# Designing a minibinder against RadC from Mitsuokella multacida

An arginine on a helix of the DNA repair protein RadC, from Mitsuokella multacida, placed a positive charge beside a largely hydrophobic, leucine-rich surface. That surface was the site addressed by a 65-residue minibinder. All structures and outcomes described here came from computation, and none was measured in an experiment.

Target sequence: MSNMKTIIKRMSVQLVKESSHKYDVPRTLHSPEDAAEFIKSVIDFDTVPCELFIVVPIDSKSKPLCVTVVTKGTLNCSLVHPREVFQPCLLANAAACFVFHNHPSGDVTPSREDKAITERLVKAGHILDVPVLDHIIVGDNFYSFRTDGTERRCNIIW

Starting binder: QDIRISRRRLRRAMRRLREYGEFTFDDDGVTIYLFDDDDDIVQIILLVLRLYLNNRRRRRRRRRH

A model of the two together, with the target as the first chain:
Amino acid sequence: MSNMKTIIKRMSVQLVKESSHKYDVPRTLHSPEDAAEFIKSVIDFDTVPCELFIVVPIDSKSKPLCVTVVTKGTLNCSLVHPREVFQPCLLANAAACFVFHNHPSGDVTPSREDKAITERLVKAGHILDVPVLDHIIVGDNFYSFRTDGTERRCNIIW
Amino acid sequence: QDIRISRRRLRRAMRRLREYGEFTFDDDGVTIYLFDDDDDIVQIILLVLRLYLNNRRRRRRRRRH
Repeated sequence: MSNMKTIIKRMSVQLVKESSHKYDVPRTLHSPEDAAEFIKSVIDFDTVPCELFIVVPIDSKSKPLCVTVVTKGTLNCSLVHPREVFQPCLLANAAACFVFHNHPSGDVTPSREDKAITERLVKAGHILDVPVLDHIIVGDNFYSFRTDGTERRCNIIW
Repeated sequence: QDIRISRRRLRRAMRRLREYGEFTFDDDGVTIYLFDDDDDIVQIILLVLRLYLNNRRRRRRRRRH
């Protein structure tokens, strides 16, 4: 379809031109703090009344390649599918990715469903050679499954 | 700049997917038998096949010119 090729070429050209003016300092995501700060700068979660699930593919230098909202609205595990998460990663030729979602309540305590989807995505990432480096819940603060989830109940095998 | 999906990555993914089941390819499609009932694995197989076949069609079209 000519629209897909046109959109991709236009996004690359527009991103380079507009990024050199507005986004001329790309961020590198080396820690959960870096990732949380990055996603909050791209998405104003205070204006979003529902849960978003987001994937950010990164290159081998830990620079974000794009930001893709995968799902929107109140979610359970069956609404977030590895296919939708990893398709943008493969199309961007990502080395790895971060995944995010917000809790509009502000409480970042992970649910059982949050843990379950994290485990499913980590497994899929290993198969596809796009490791999921962290899953970060955004609220009044943030929760990192990789660093804050060392308790047995939230422990992820990465 | 051409967007190139890594065929090497896709082949590697297909090799890893054989740990979860057996699948064979023919002219009409793919037959999948999973060792465990895992919907995520089915969806990952379909994703990999979609990207792999789309990449193959683009190469055939270019060579026919």

In the starting model, the binder's first helix ran along target L90, I127 and L128, with polar contacts to N93, A94, H126 and D129. Its second helix covered target P82 to L90 and A124 to L128, bringing binder R50 near the like charge of that arginine, R83. Each trial was compared with the reference, meaning the best design up to that point. Changes always refer to binder residues.

## Trial 1: A13D+L51K

Predicted affinity following A13D+L51K turned out far lower. In the reference, A13 on the first helix rested against target L128, and L51 on the second against target L90. The variant had no reliable pose. Both changes put charge against a leucine, where shedding water would presumably be costly, but their effects could not be separated.

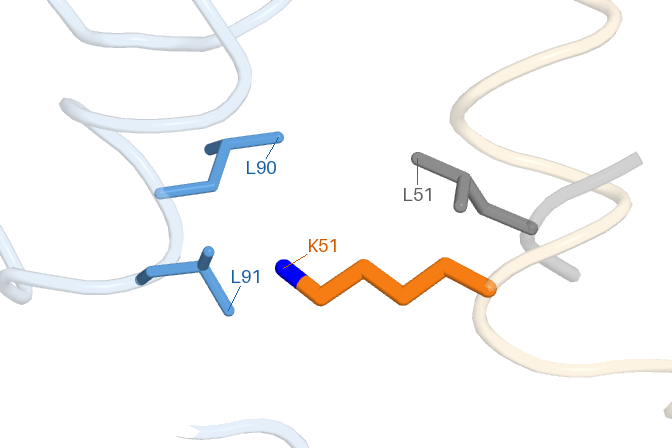
L51K beside target L90 and L91, with the old side chain in gray, the new one in orange and target residues in blue. Throughout, dashed lines are the polar contacts of just the one model drawn; the description keeps to bonds found in a majority of the models.

## Trial 2: Y20K

In the modelled complex, Y20K bound less favorably than the reference. Y20, on the first helix, had lain against target K123 and I127, whereas the lysine variant could not be placed with confidence. A broad ring can cover both an isoleucine and the aliphatic stem of a lysine, and losing that cover was a likely cause.

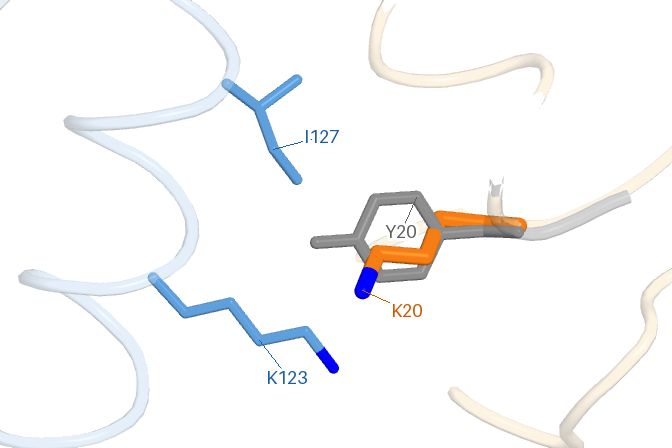
Y20K near target K123 and I127, with the variant laid onto the earlier pose.

## Trial 3: R9Q+D38T

Swapping in R9Q+D38T was predicted to leave a much weaker binder. R9, on the first helix, had touched target L90 and hydrogen-bonded to N93 and the backbone of A94. Loop residue D38 had formed a salt bridge with target K123. No dependable pose emerged with these shorter or uncharged replacements, and either could have been responsible.

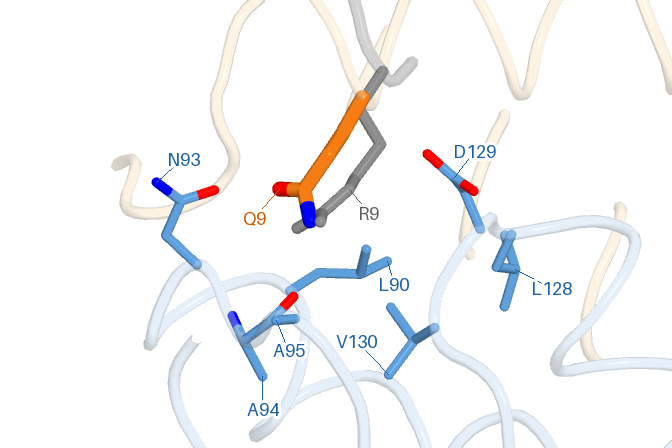
R9Q among target L90, N93, A94 and D129, with the variant laid onto the earlier pose.

## Trial 4: Y33T+Q43D

The Y33T+Q43D variant was predicted to bind the target better. Q43, on the second helix, had only grazed target R83, while D43 packed against it and formed a salt bridge. Position 33, on the second strand, made no consistent contact as either residue. Charge pairing with R83 was the plausible explanation, although the trial did not isolate it. Both changes entered the reference.

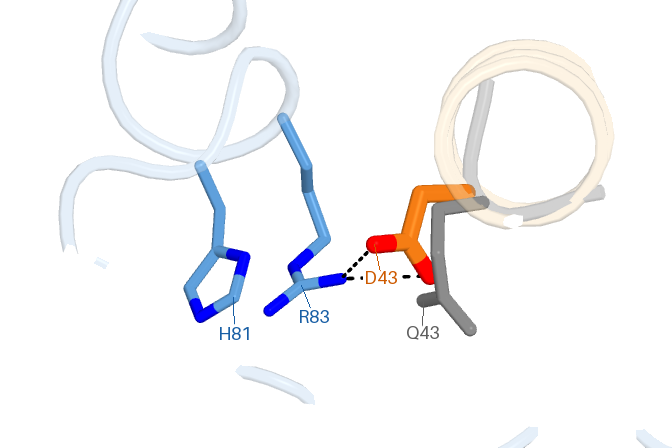
Q43D beside target H81 and R83, with the old binder laid onto the new pose.

## Trial 5: D28L+L51V

Next to the reference, D28L+L51V bound far worse in the prediction. Loop residue D28 had no regular partner, while L51 met target L90. The variant's pose was uncertain. Valine is shorter than leucine and less suited to a helix, so it may have covered L90 poorly, though exposing a leucine at position 28 could also have mattered.

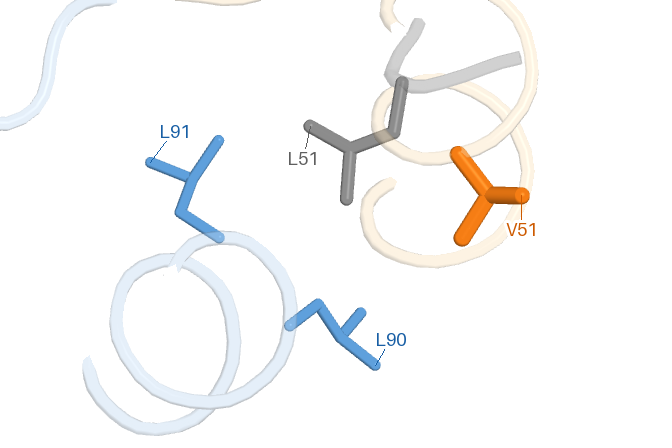
L51V near target L90 and L91, with the variant laid onto the earlier pose.

## Trial 6: L17I

For L17I, predicted binding deteriorated. L17, on the first helix, had packed against target I127, but isoleucine kept no stable contact. The pose moved, and binder R16 lost a salt bridge to target D129 while binder R12 came to rest against that residue. Since the two side chains are isomers, shape seemed to matter more than hydrophobicity alone.

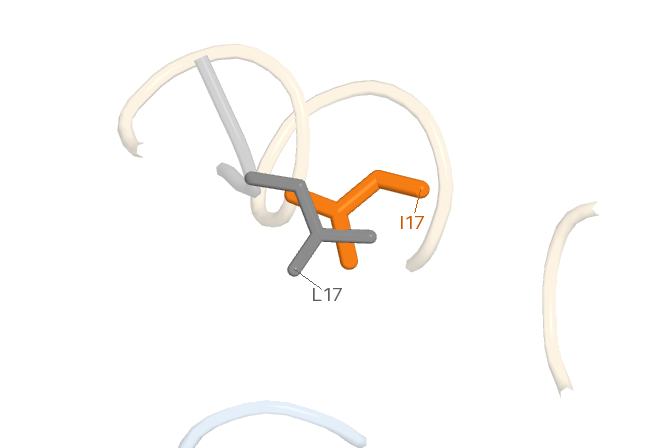
L17I, with the old binder laid onto the new pose and no target residue near enough to draw.

## Trial 7: R9M+A13L

Computed affinity following R9M+A13L was about unchanged. M9 packed against target L90 and N93 without the arginine's hydrogen bonds, and L13 reached L90 as well as L128. In a shifted pose, binder R4 and S6 gained hydrogen bonds to target N93, while binder R16 and L17 lost contact with I127 and R16 lost its bridge to D129. Gains and losses apparently cancelled, and neither change was kept.

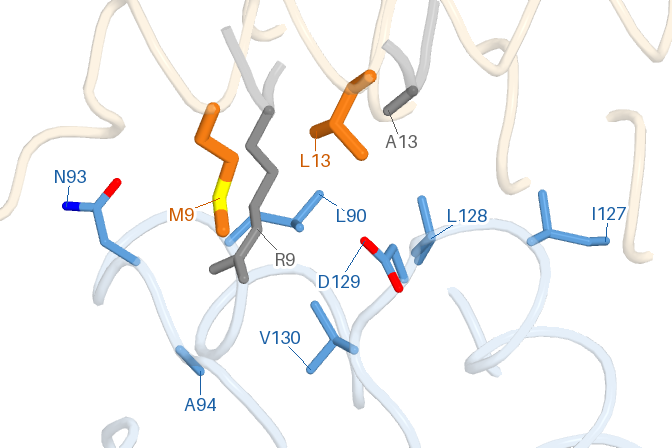
R9M+A13L among target L90, N93, I127, L128 and D129.

## Trial 8: Y20N+D43S

In the modelled complex, Y20N+D43S bound far less favorably than the reference. The changes removed the ring lying on target K123 and I127 and the carboxylate paired with target R83. The variant yielded no trustworthy pose. Small neutral side chains probably could not fill those roles, but the share of each was unknown.

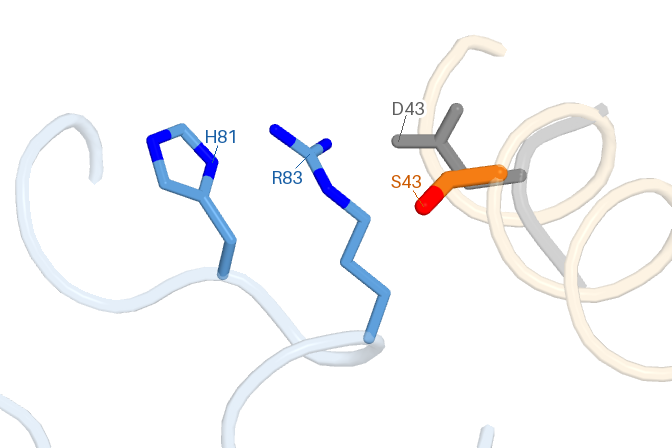
D43S beside target H81 and R83.

## Trial 9: R9N

Swapping in R9N alone was predicted to weaken binding greatly. The arginine had spanned target L90, N93 and A94, and with asparagine the binder found no convincing placement. Asparagine can hydrogen-bond but lacks reach and an extended nonpolar stem. Given the tolerance of methionine alongside A13L, length may have counted for more than charge.

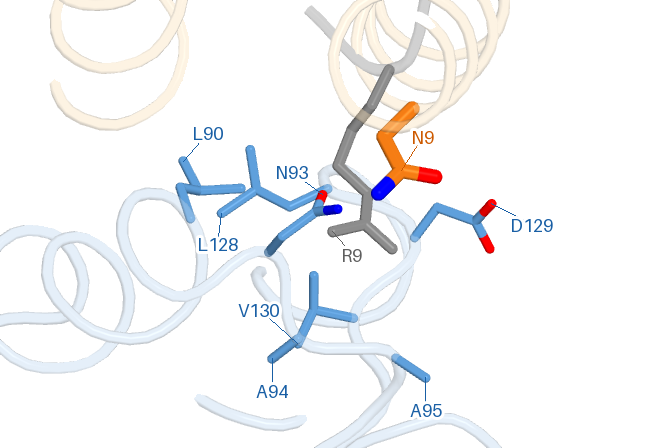
R9N among target L90, N93, A94 and D129.

## Trial 10: D26F

The D26F variant was predicted to bind about as well as the reference. Neither aspartate nor phenylalanine at this first-strand position held a contact with the target. The ring apparently found nothing useful to cover, and the change was not kept.

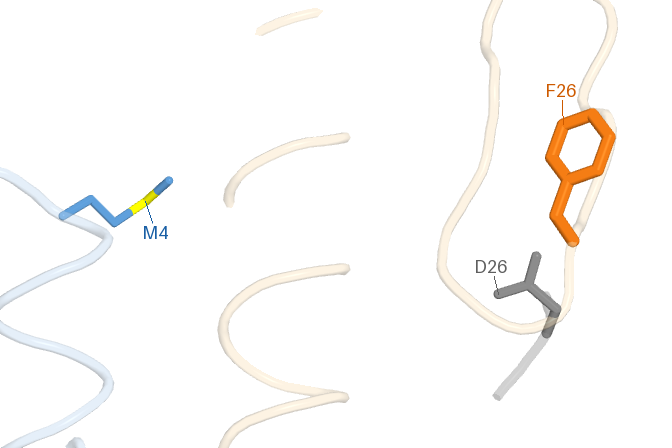
D26F with target M4.

## Trial 11: T24E+G29E

Next to the reference, T24E+G29E bound better in the prediction. Positions 24 and 29, on the first and second strands, had no persistent target contacts before or after, so contacts did not explain the gain. Longer-range attraction to the target's lysine-rich N-terminal strand was one possibility. Both changes joined Y33T+Q43D in the reference.

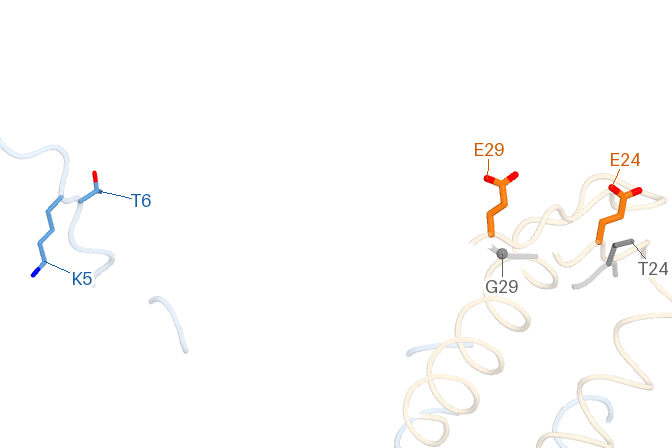
T24E+G29E with target K5 and T6.

## Trial 12: R9L+V48A

For R9L+V48A, predicted binding deteriorated sharply. In this reference, R9 lay against target L90 and D129 and hydrogen-bonded to the backbones of A94 and D129. V48, on the second helix, just brushed target L128. The variant could not be positioned reliably. Leucine's shorter, branched shape fitted the idea that position 9 needed reach, though V48A may have contributed.

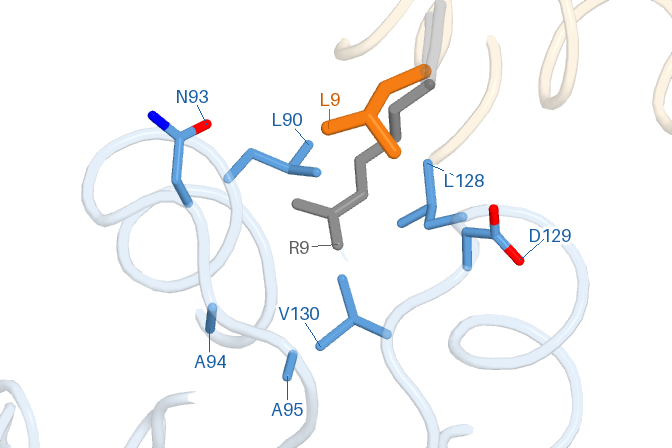
R9L among target L90, N93, A94 and D129, with the variant laid onto the earlier pose.

## Trial 13: R4N+Y20V

Predicted affinity following R4N+Y20V turned out far lower. Loop residue R4 had made only slight contact with target N93, whereas Y20 covered K123 and I127. No credible pose was obtained. The lost ring was the likelier cause, since valine is hydrophobic but small, yet R4N could not be excluded.

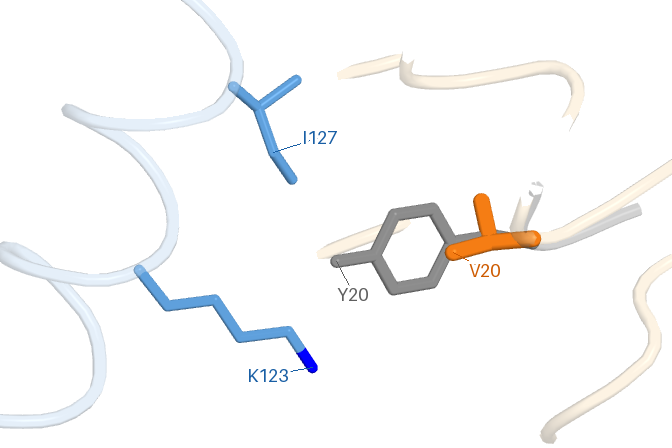
Y20V near target K123 and I127, with the variant laid onto the earlier pose.

## Trial 14: E29G+D43Q

In the modelled complex, E29G+D43Q, which restored two starting residues, bound less favorably than the reference. Q43 still packed on target R83 but lacked the hydrogen bond that D43 made to its backbone. Position 29 remained without a partner. New contacts from binder V30 to target I8 and binder T31 to target K5 did not compensate. The result supported keeping the two acids without showing which mattered.

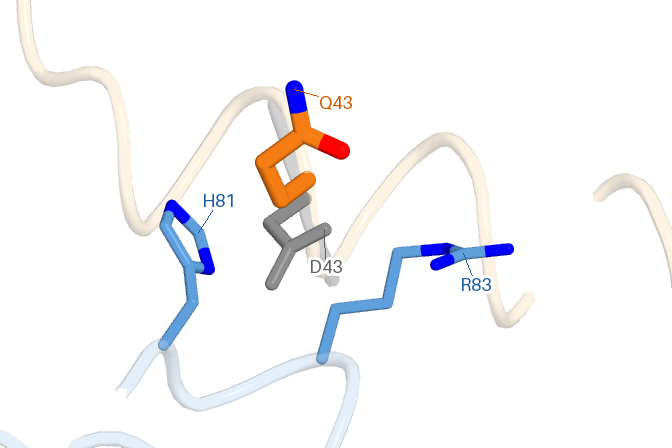
D43Q beside target H81 and R83, with the old binder laid onto the new pose.

## Trial 15: I44L

Swapping in I44L was predicted to give a stronger binder. I44, on the second helix, had touched target A124, I127 and L128, and leucine retained A124 and L128. As the pose shifted, binder R4 gained a backbone hydrogen bond with target L91, and binder L51 also reached L91. Binder R9 lost its packing on L90, and D43 its bond to the R83 backbone. Leucine's shape and helical preference may have seated the helix better. The change was carried forward.

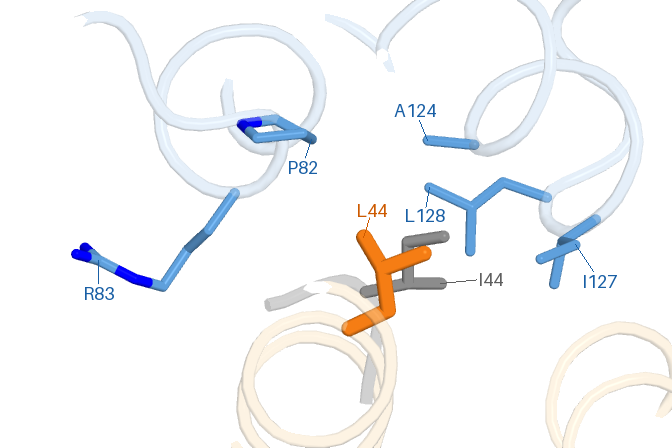
I44L among target P82, R83, A124, I127 and L128, with the old binder laid onto the new pose.

## Trial 16: R4H+R57E

The R4H+R57E variant was predicted to bind much worse. H4 only skimmed target L91, losing the backbone hydrogen bond of R4. On the second helix, R57 had lightly touched target V13, and E57 held no contact. The pose moved, but these modest local losses did not fully explain so large a drop.

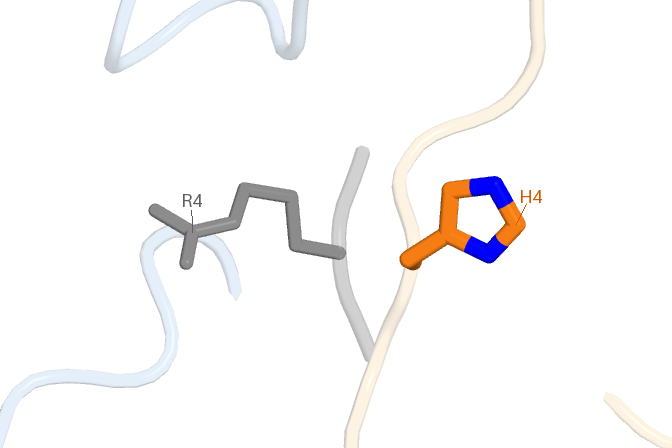
R4H, with the old binder laid onto the new pose and no target residue within drawing range.

## Trial 17: I32V

Next to the reference, I32V bound far worse in the prediction. I32, on the second strand, had formed a backbone hydrogen bond with target I7, whereas V32 bonded to T6. In the shifted pose, binder V30 paired with target I8, binder E29 touched I7 and binder T31 touched K5. Removing one methyl group appeared to favor a different, poorer strand register.

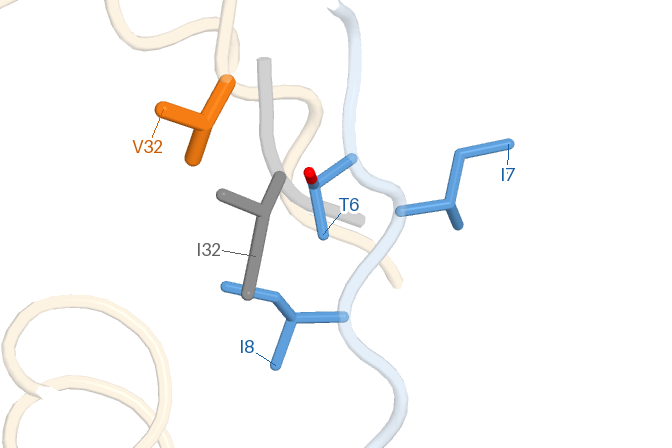
I32V beside target T6, I7 and I8.

## The resulting design

The best design was the one from trial 15, carrying T24E+G29E+Y33T+Q43D+I44L. It was predicted to bind far better than the start, with a confidently modelled interface.

Final binder: QDIRISRRRLRRAMRRLREYGEFEFDDDEVTITLFDDDDDIVDLILLVLRLYLNNRRRRRRRRRH

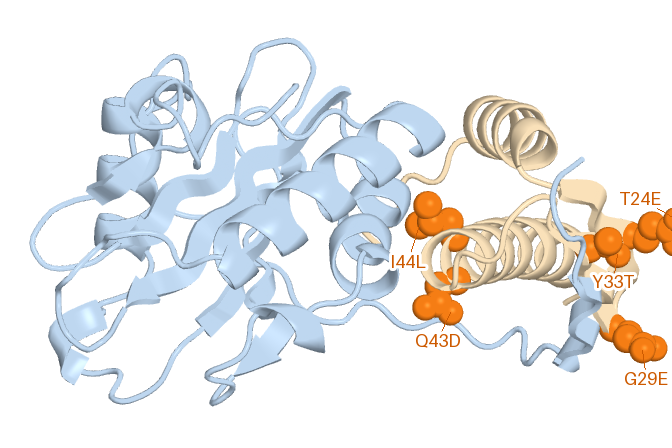
The whole final complex, with the target in pale blue, the binder in pale orange and side chains that differ from the start as orange spheres.

## What the predictions favored

The predictions favored well-fitted hydrophobic side chains on the target's helices. Binder L44 and A13 met L128, L47 covered R83, F86, Q87 and L90, and L51 and I5 met L91. Leucine outperformed isoleucine at both 17 and 44, and every variant lacking the Y20 ring over target K123 and I127 fared worse.

At the rim, they favored a long side chain at position 9, where arginine bonded to target N93, A94 and D129. Binder R12, D38 and D40 paired with target D129, K123 and R120, respectively. Acids at 24, 29 and 43 accompanied gains, though none was tested alone. Along the target's N-terminal strand, the preferred register paired binder V30 with K9 and I32 with I7.

The changes to avoid, by these predictions, were shortening I32, putting isoleucine at 17, and placing short side chains at 9 or 20. On the weaker evidence of paired changes, charge at 13 or 51, valine at 51 and replacement of R4 also looked unfavorable.